User: The target is D,D-heptose 1,7-bisphosphate phosphatase from Cyanophyceae.

Target sequence: MIKVAFLDRDGVINIDHHYVFRCEQFEFNDGIFATCRLLQDLGYKLIVITNQSGIARGYYSEQDFLSLTVWMYEQFNNQDITILDVFYCPHHPQSTISNYRQNCRCRKPLPGMIEQACQKYPIDLQSSILIGDRISDMQAAKAAGIGKFYLLSPEIFIPKELQVSARLDNLEALKFFI

Starting minibinder: MTRNELLRKLQREFAREYVKKGKPLPPDEELKKLFEEYLKERGVSDEELKRLGPFGIRLMYMLLREMIKEEMKKEKQ

Co-folded model of the target and the binder:
Amino acid sequence: MIKVAFLDRDGVINIDHHYVFRCEQFEFNDGIFATCRLLQDLGYKLIVITNQSGIARGYYSEQDFLSLTVWMYEQFNNQDITILDVFYCPHHPQSTISNYRQNCRCRKPLPGMIEQACQKYPIDLQSSILIGDRISDMQAAKAAGIGKFYLLSPEIFIPKELQVSARLDNLEALKFFI
Amino acid sequence: MTRNELLRKLQREFAREYVKKGKPLPPDEELKKLFEEYLKERGVSDEELKRLGPFGIRLMYMLLREMIKEEMKKEKQ
Repeated sequence: MIKVAFLDRDGVINIDHHYVFRCEQFEFNDGIFATCRLLQDLGYKLIVITNQSGIARGYYSEQDFLSLTVWMYEQFNNQDITILDVFYCPHHPQSTISNYRQNCRCRKPLPGMIEQACQKYPIDLQSSILIGDRISDMQAAKAAGIGKFYLLSPEIFIPKELQVSARLDNLEALKFFI
Repeated sequence: MTRNELLRKLQREFAREYVKKGKPLPPDEELKKLFEEYLKERGVSDEELKRLGPFGIRLMYMLLREMIKEEMKKEKQ
């Protein structure tokens, strides 16, 4: 069994500039490399889970997403950080592109991307964590049974029933909770 | 030039050279063998490639297949 730190991409790994699909648009959040290194040193494997509705909207292709993902992976790898896998949801129920128009299980707040990771890797979800910047990330974590989940957003109201493990003002704060 | 920048350059060169031979897109296993030999000839060992990790290697081959497909489209025009 392995323990995983599930990471949202937009808003956690990179600044959410909306529909980021080129490396020129990709700005790493402050502290992400140090945070990922800390997580690895504590024995977490790193998995990225990301909603990519820009694909469903036709703003960019799955090929564009793949190319950006390869580039992102290399930036982490060049710093001795290894991302175990990346899962993404290209769907939206209102897409005009038939291949992407659906009510899928993978689009957060549904837990399908986390479930896909569990089908592929022997993950102990109770020992695992999730870091996201949206309530939908917290909802996906809770629905999947992730042991602790952290909201990287100082401004969002948090419904009490979600039982978010902690609110983080910035990535550097994570070290005080893990 | 970083190792990953060099790798990207070698992928593009391989794709162009492969398509000039007129062969169809190879099965995954054959592509891996051919590209590993190509890298070895150019001083990139299997051990250096393993530093990408299993997912990184998978991403590299997925991108390589797309590069070959793009080159095939250019040759048909």

All structures and binding changes here are computed predictions, unconfirmed by measurement.

What is the expected outcome of the binder edit L59P relative to the starting design, our first baseline?

Advisor: L59, in binder helix 4, rests against the target's V70 and Y73. Binding is predicted to be impaired, so the baseline stays. The variant has no reliable bound structure, but proline probably gives up leucine's nonpolar contact and, lacking a backbone NH, may disturb the helix.

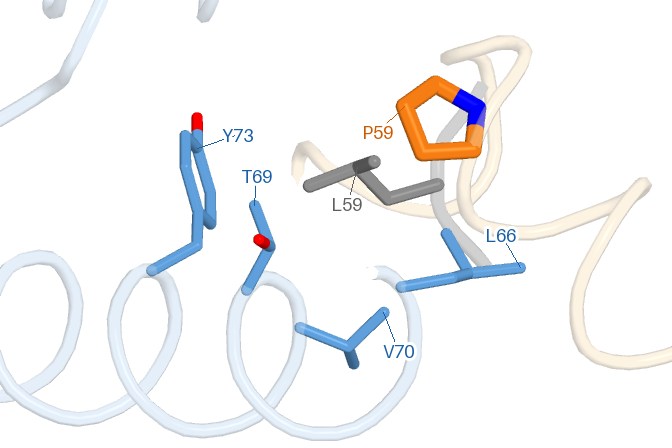
L59P laid onto the baseline pose near target L66, T69, V70 and Y73, with the old side chain gray, the new one orange and target residues blue. Dashes in these pictures mark polar contacts in a single prediction; a bond that most other predictions lack is treated as absent in the text.

User: Would I miss a better binder by dropping L59Y?

Advisor: This replaces the same leucine over target V70 and Y73. No, predicted binding declines sharply. The variant cannot be placed with confidence; tyrosine's rigid ring and polar hydroxyl may be a poor fit for the space leucine fills.

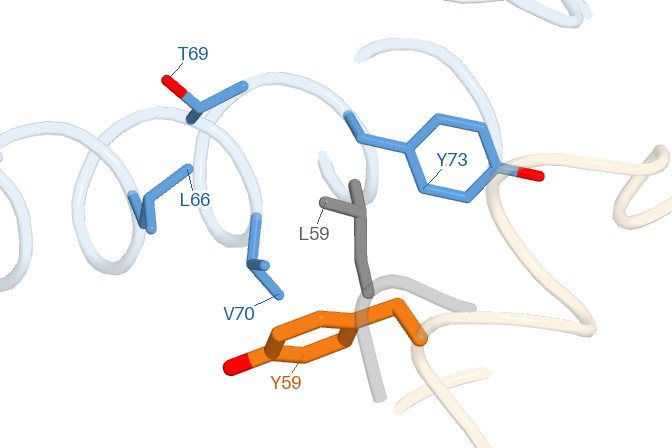
L59Y beside target L66, T69, V70 and Y73.

User: What happens to binding when the binder carries L52Q?

Advisor: L52, in helix 3, hydrogen-bonds through its backbone to target Y73. Predicted binding improves, and this variant becomes the baseline. Glutamine keeps the same backbone bond, so the contacts at this position don't explain the gain.

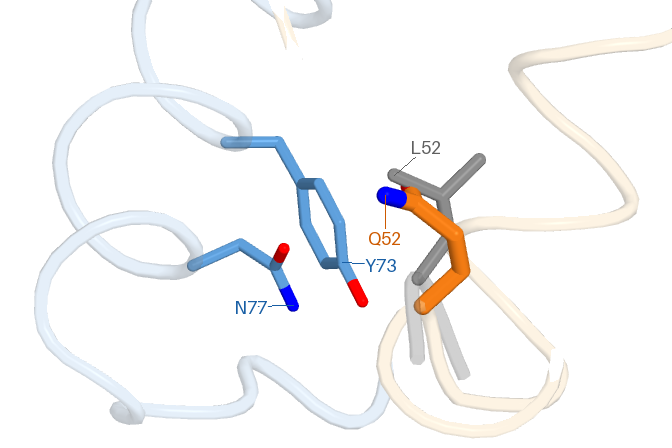
L52Q near target Y73 and N77.

User: How is N4S expected to compare with that baseline?

Advisor: N4, in helix 1, lies against target E74 and N78 and hydrogen-bonds to N77 and N78. Binding is predicted to be much weaker, so N4 stays. No dependable pose emerges, though serine may be too short to reach the partners of asparagine's amide.

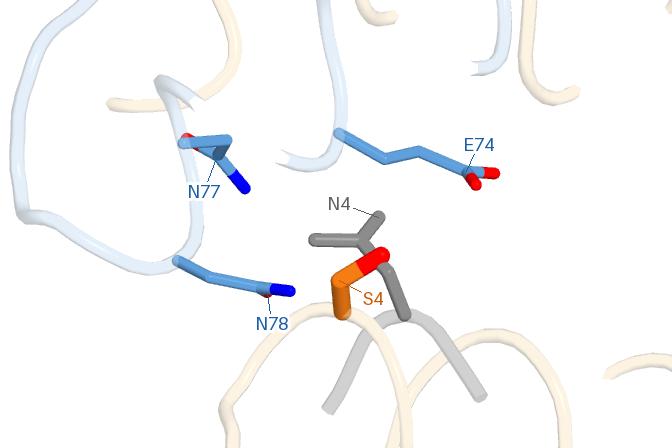
N4S beside target E74, N77 and N78.

User: I'm tempted to drop R3N. Would that mean missing a better binder?

Advisor: R3, also in helix 1, forms a salt bridge with target D80 and hydrogen-bonds to the side chain and backbone of N77. No, drop it; modelled binding declines. The new asparagine has no lasting target contact. Binder T2 and N4 lose their packing against target N78, and N4 loses its bond to N77, although binder L63 gains target S67. Arginine's reach and charge probably help hold this end of the helix.

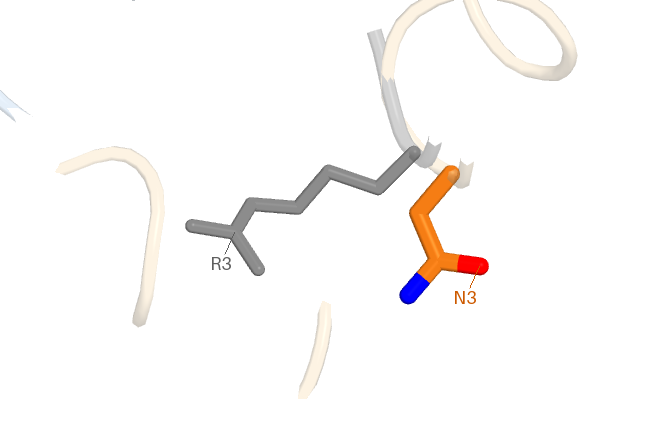
R3N with the old binder laid onto the new pose and no target residue near enough to draw.

User: What does L59F do to binding?

Advisor: The binder's L59 again starts on target V70 and Y73. Predicted binding deteriorates greatly, and leucine stays. There is no trustworthy pose, but phenylalanine lacks tyrosine's hydroxyl and also fares badly, which suggests that the ring itself fits poorly.

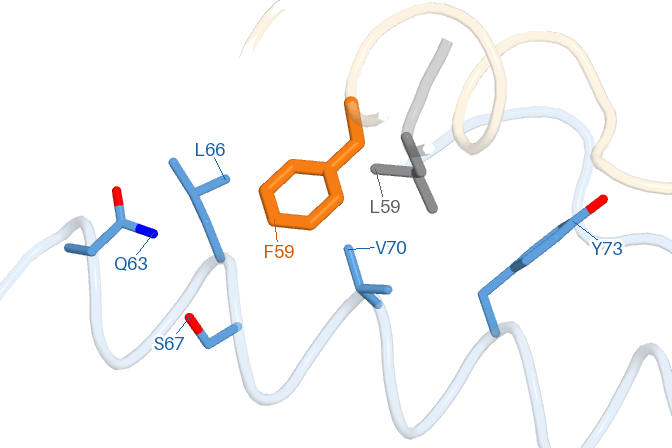
L59F among target Q63, L66, S67, V70 and Y73.

User: Report the expected outcome of F55L.

Advisor: F55, in helix 4, contacts target Y73, L84, D85 and V86. Binding is predicted to improve greatly, so F55L joins L52Q in the baseline. Leucine sits against target Y73, I83 and D85. Further along, binder L59 gains target T69, and binder L63 gains target Q63 and L66, while binder T2 and R3 lose contacts with target N78 and N77. The smaller side chain may let helix 4 settle more snugly, outweighing those losses.

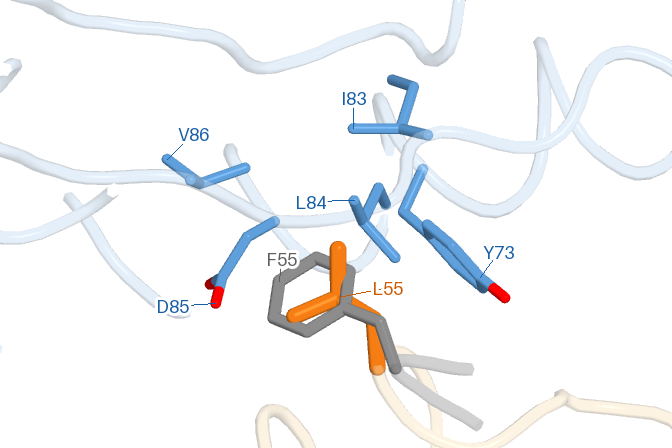
F55L among target Y73, I83, L84, D85 and V86.

User: If I leave out M62L, do I lose a better binder?

Advisor: M62, in helix 4, leans on target L66. No, computed binding falls steeply, so methionine stays. Leucine still touches that residue, but binder L63 loses target Q63, and binder E66 moves away from target E62. A shorter, branched side chain may shift the helix where flexible methionine can adapt.

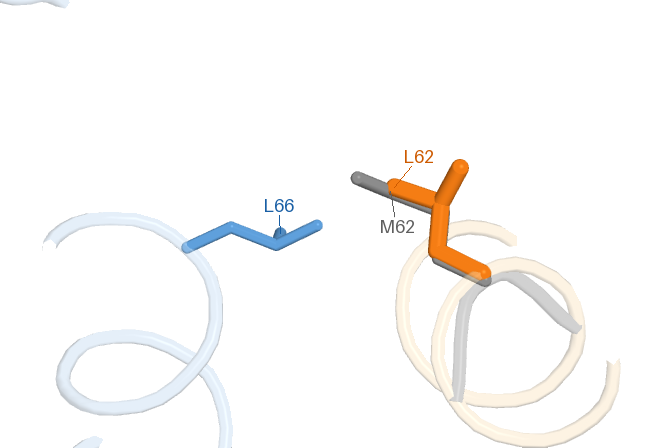
M62L beside target L66, with the old binder laid onto the new pose.

User: How does binding respond to E66K?

Advisor: E66, in helix 4, lies against target E62, Q63 and L66, despite sharing E62's negative charge. Predicted binding deteriorates sharply, and the baseline stands. Lysine instead hydrogen-bonds to target S67. Binder R3 and N4 regain polar contacts around target N77, but binder L59 loses target T69, and binder L63 loses target Q63 and L66. That lost packing may cost more than relieving the repulsion gains.

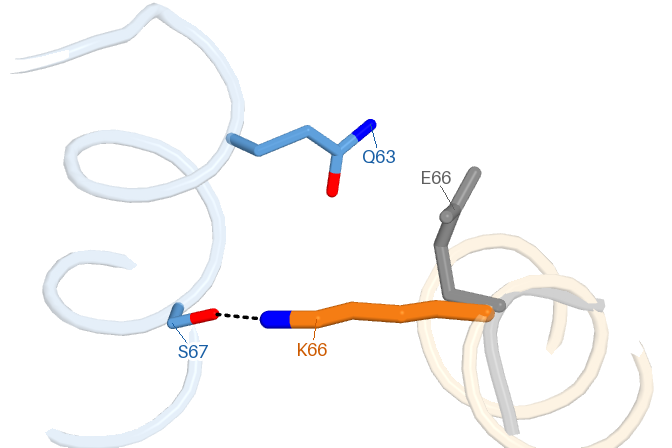
E66K near target Q63 and S67, with the old binder laid onto the new pose.

User: What is expected of L55F and L63F together?

Advisor: In helix 4, L55 touches target Y73, I83 and D85, and L63 touches target Q63, L66 and S67. Binding is predicted to be severely impaired, so neither edit is kept. No reliable pose is available. Undoing the favorable F55L plausibly contributes, but this variant cannot separate the two effects.

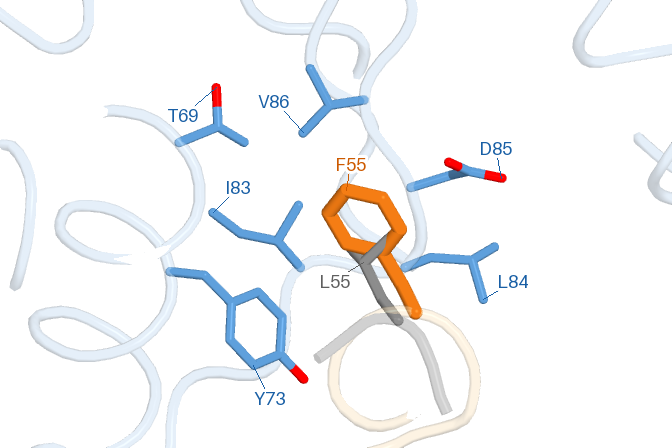
L55F among target T69, Y73, I83, L84, D85 and V86.

User: Would skipping the variant with G56W and R58E mean overlooking a better binder?

Advisor: Both sit in helix 4. G56 only grazes target Y73, while R58 forms a salt bridge with target D85, close to the positive K120. No, predicted binding declines, so skip it. Tryptophan lies against target Y73 and E74 and hydrogen-bonds to E74; glutamate pairs with target K120 but faces the negative D85. Binder L55 gains target L84, and binder L59 loses target Y73. Either crowding by the ring or the exchanged charge pairing could be responsible.

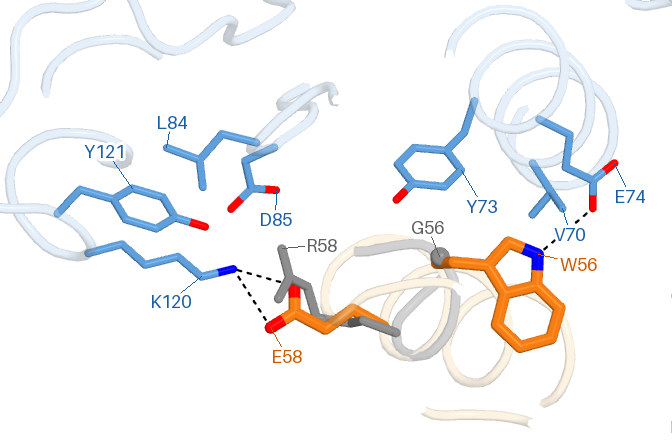
G56W and R58E near target V70, Y73, E74, D85 and K120.

User: What happens with L63F alone?

Advisor: Binder L63 nestles among target Q63, L66 and S67. Modelled binding weakens greatly, so leucine stays. Phenylalanine finds no steady contact, binder L59 loses target T69, and binder E66 leaves target E62, although binder R3 and N4 gain hydrogen bonds to target N77. The ring probably unseats helix 4, and may also have hurt the earlier pairing with L55F.

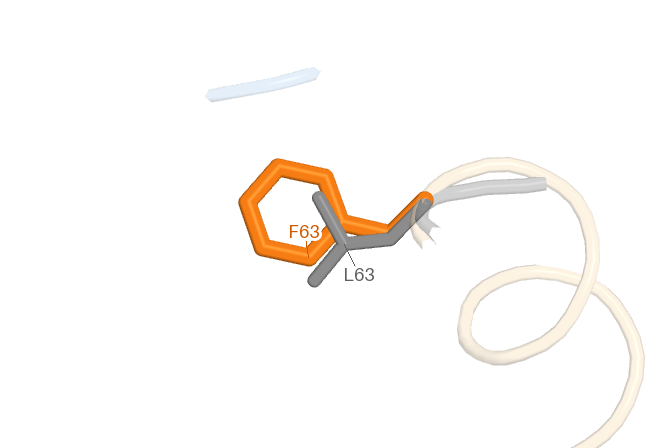
L63F with the old binder laid onto the new pose and no target residue within drawing distance.

User: How should N4Y with E66K compare with the baseline?

Advisor: Binder N4 now rests on target E74, and binder E66 on target E62, Q63 and L66. Binding is expected to be far weaker, and neither edit carries forward. Tyrosine contacts target V70 and W71 and hydrogen-bonds to S67's side chain and backbone. Lysine keeps glutamate's packing partners and forms a salt bridge with target E62. However, binder R8 loses its salt bridge to target E74, and binder E70 leaves target Q63. Tyrosine may displace helix 1, but E66K alone is already unfavorable, so N4Y's share is unclear.

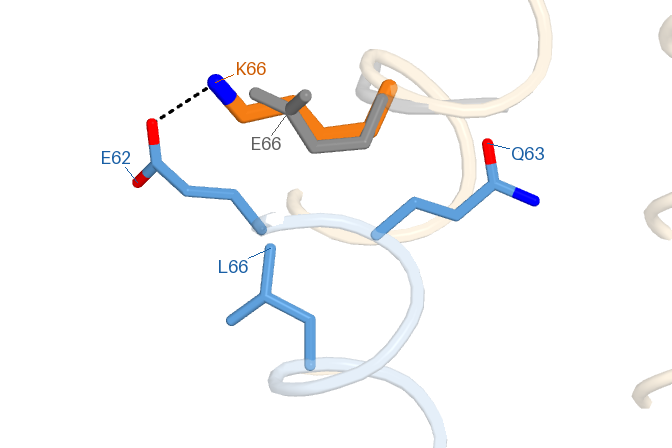
E66K beside target E62, Q63 and L66.

User: Would I pass over a better binder by setting L59S aside?

Advisor: Binder L59 now covers target T69, V70 and Y73. No, predicted binding drops heavily, and the baseline holds. The pose is uncertain, but serine is probably too small and polar to cover this largely nonpolar patch.

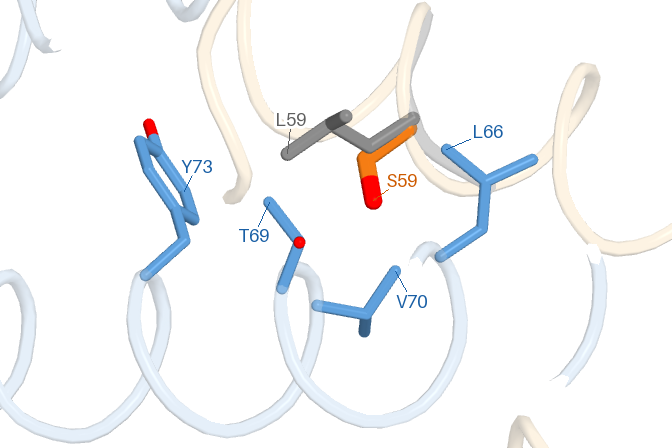
L59S laid onto the baseline pose near target L66, T69, V70 and Y73.

User: What happens when the binder carries E48D and Q52L?

Advisor: Both are in helix 3, where E48 has no persistent target contact and Q52 bonds through its backbone to target Y73. Predicted binding improves, making this the baseline. Aspartate also makes no steady contact, leucine keeps the backbone bond, and binder G56 gains its own backbone hydrogen bond to target Y73. That bond may help, but neither edit can be credited alone, and Q52L reverses an edit that was favorable in the starting design.

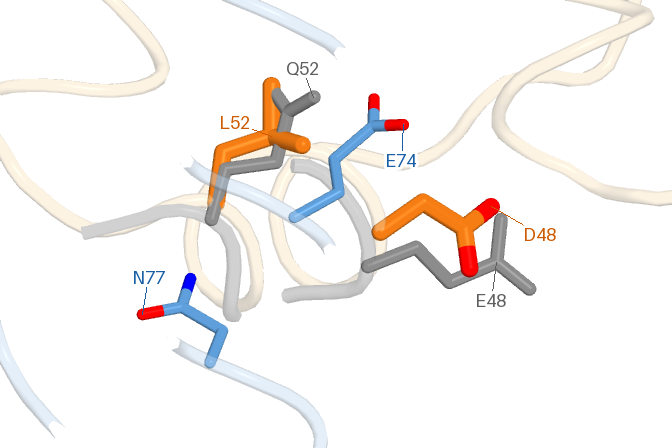
E48D and Q52L with target E74 and N77.

User: Which design comes out best overall?

Advisor: The best carries E48D and F55L, with position 52 back to leucine. It has a confidently modelled interface and is predicted to bind far better than the start.

Final sequence: MTRNELLRKLQREFAREYVKKGKPLPPDEELKKLFEEYLKERGVSDEDLKRLGPLGIRLMYMLLREMIKEEMKKEKQ

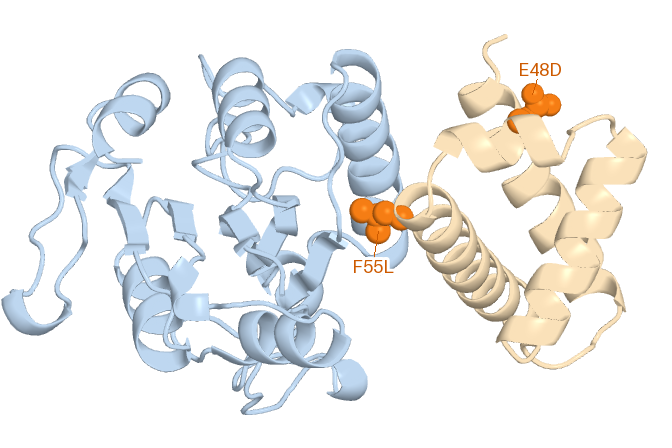
The final complex, with the target pale blue, the binder pale orange and the side chains changed by E48D and F55L as orange spheres.

User: What does this target want from a binder?

Advisor: The predictions favor binder helix 4 lying along the target helix that bears Q63, L66, V70 and Y73. Leucines at binder positions 55, 59 and 63 carry the packing, supported by flexible methionine at 62. Glutamate is preferred to lysine at binder position 66, despite the nearby target E62.

Around that core, the favored design uses binder N4's amide and R8's positive charge to hold target E74, binder R58 to pair with target D85, and the binder backbone at 52 and 56 to bond with target Y73.

The predictions argue against aromatic rings at binder positions 55, 59 and 63, proline or serine at 59, leucine at 62, and shortening R3 or N4. They also suggest that an added hydrogen bond or salt bridge is a poor trade when helix 4 loses its packing.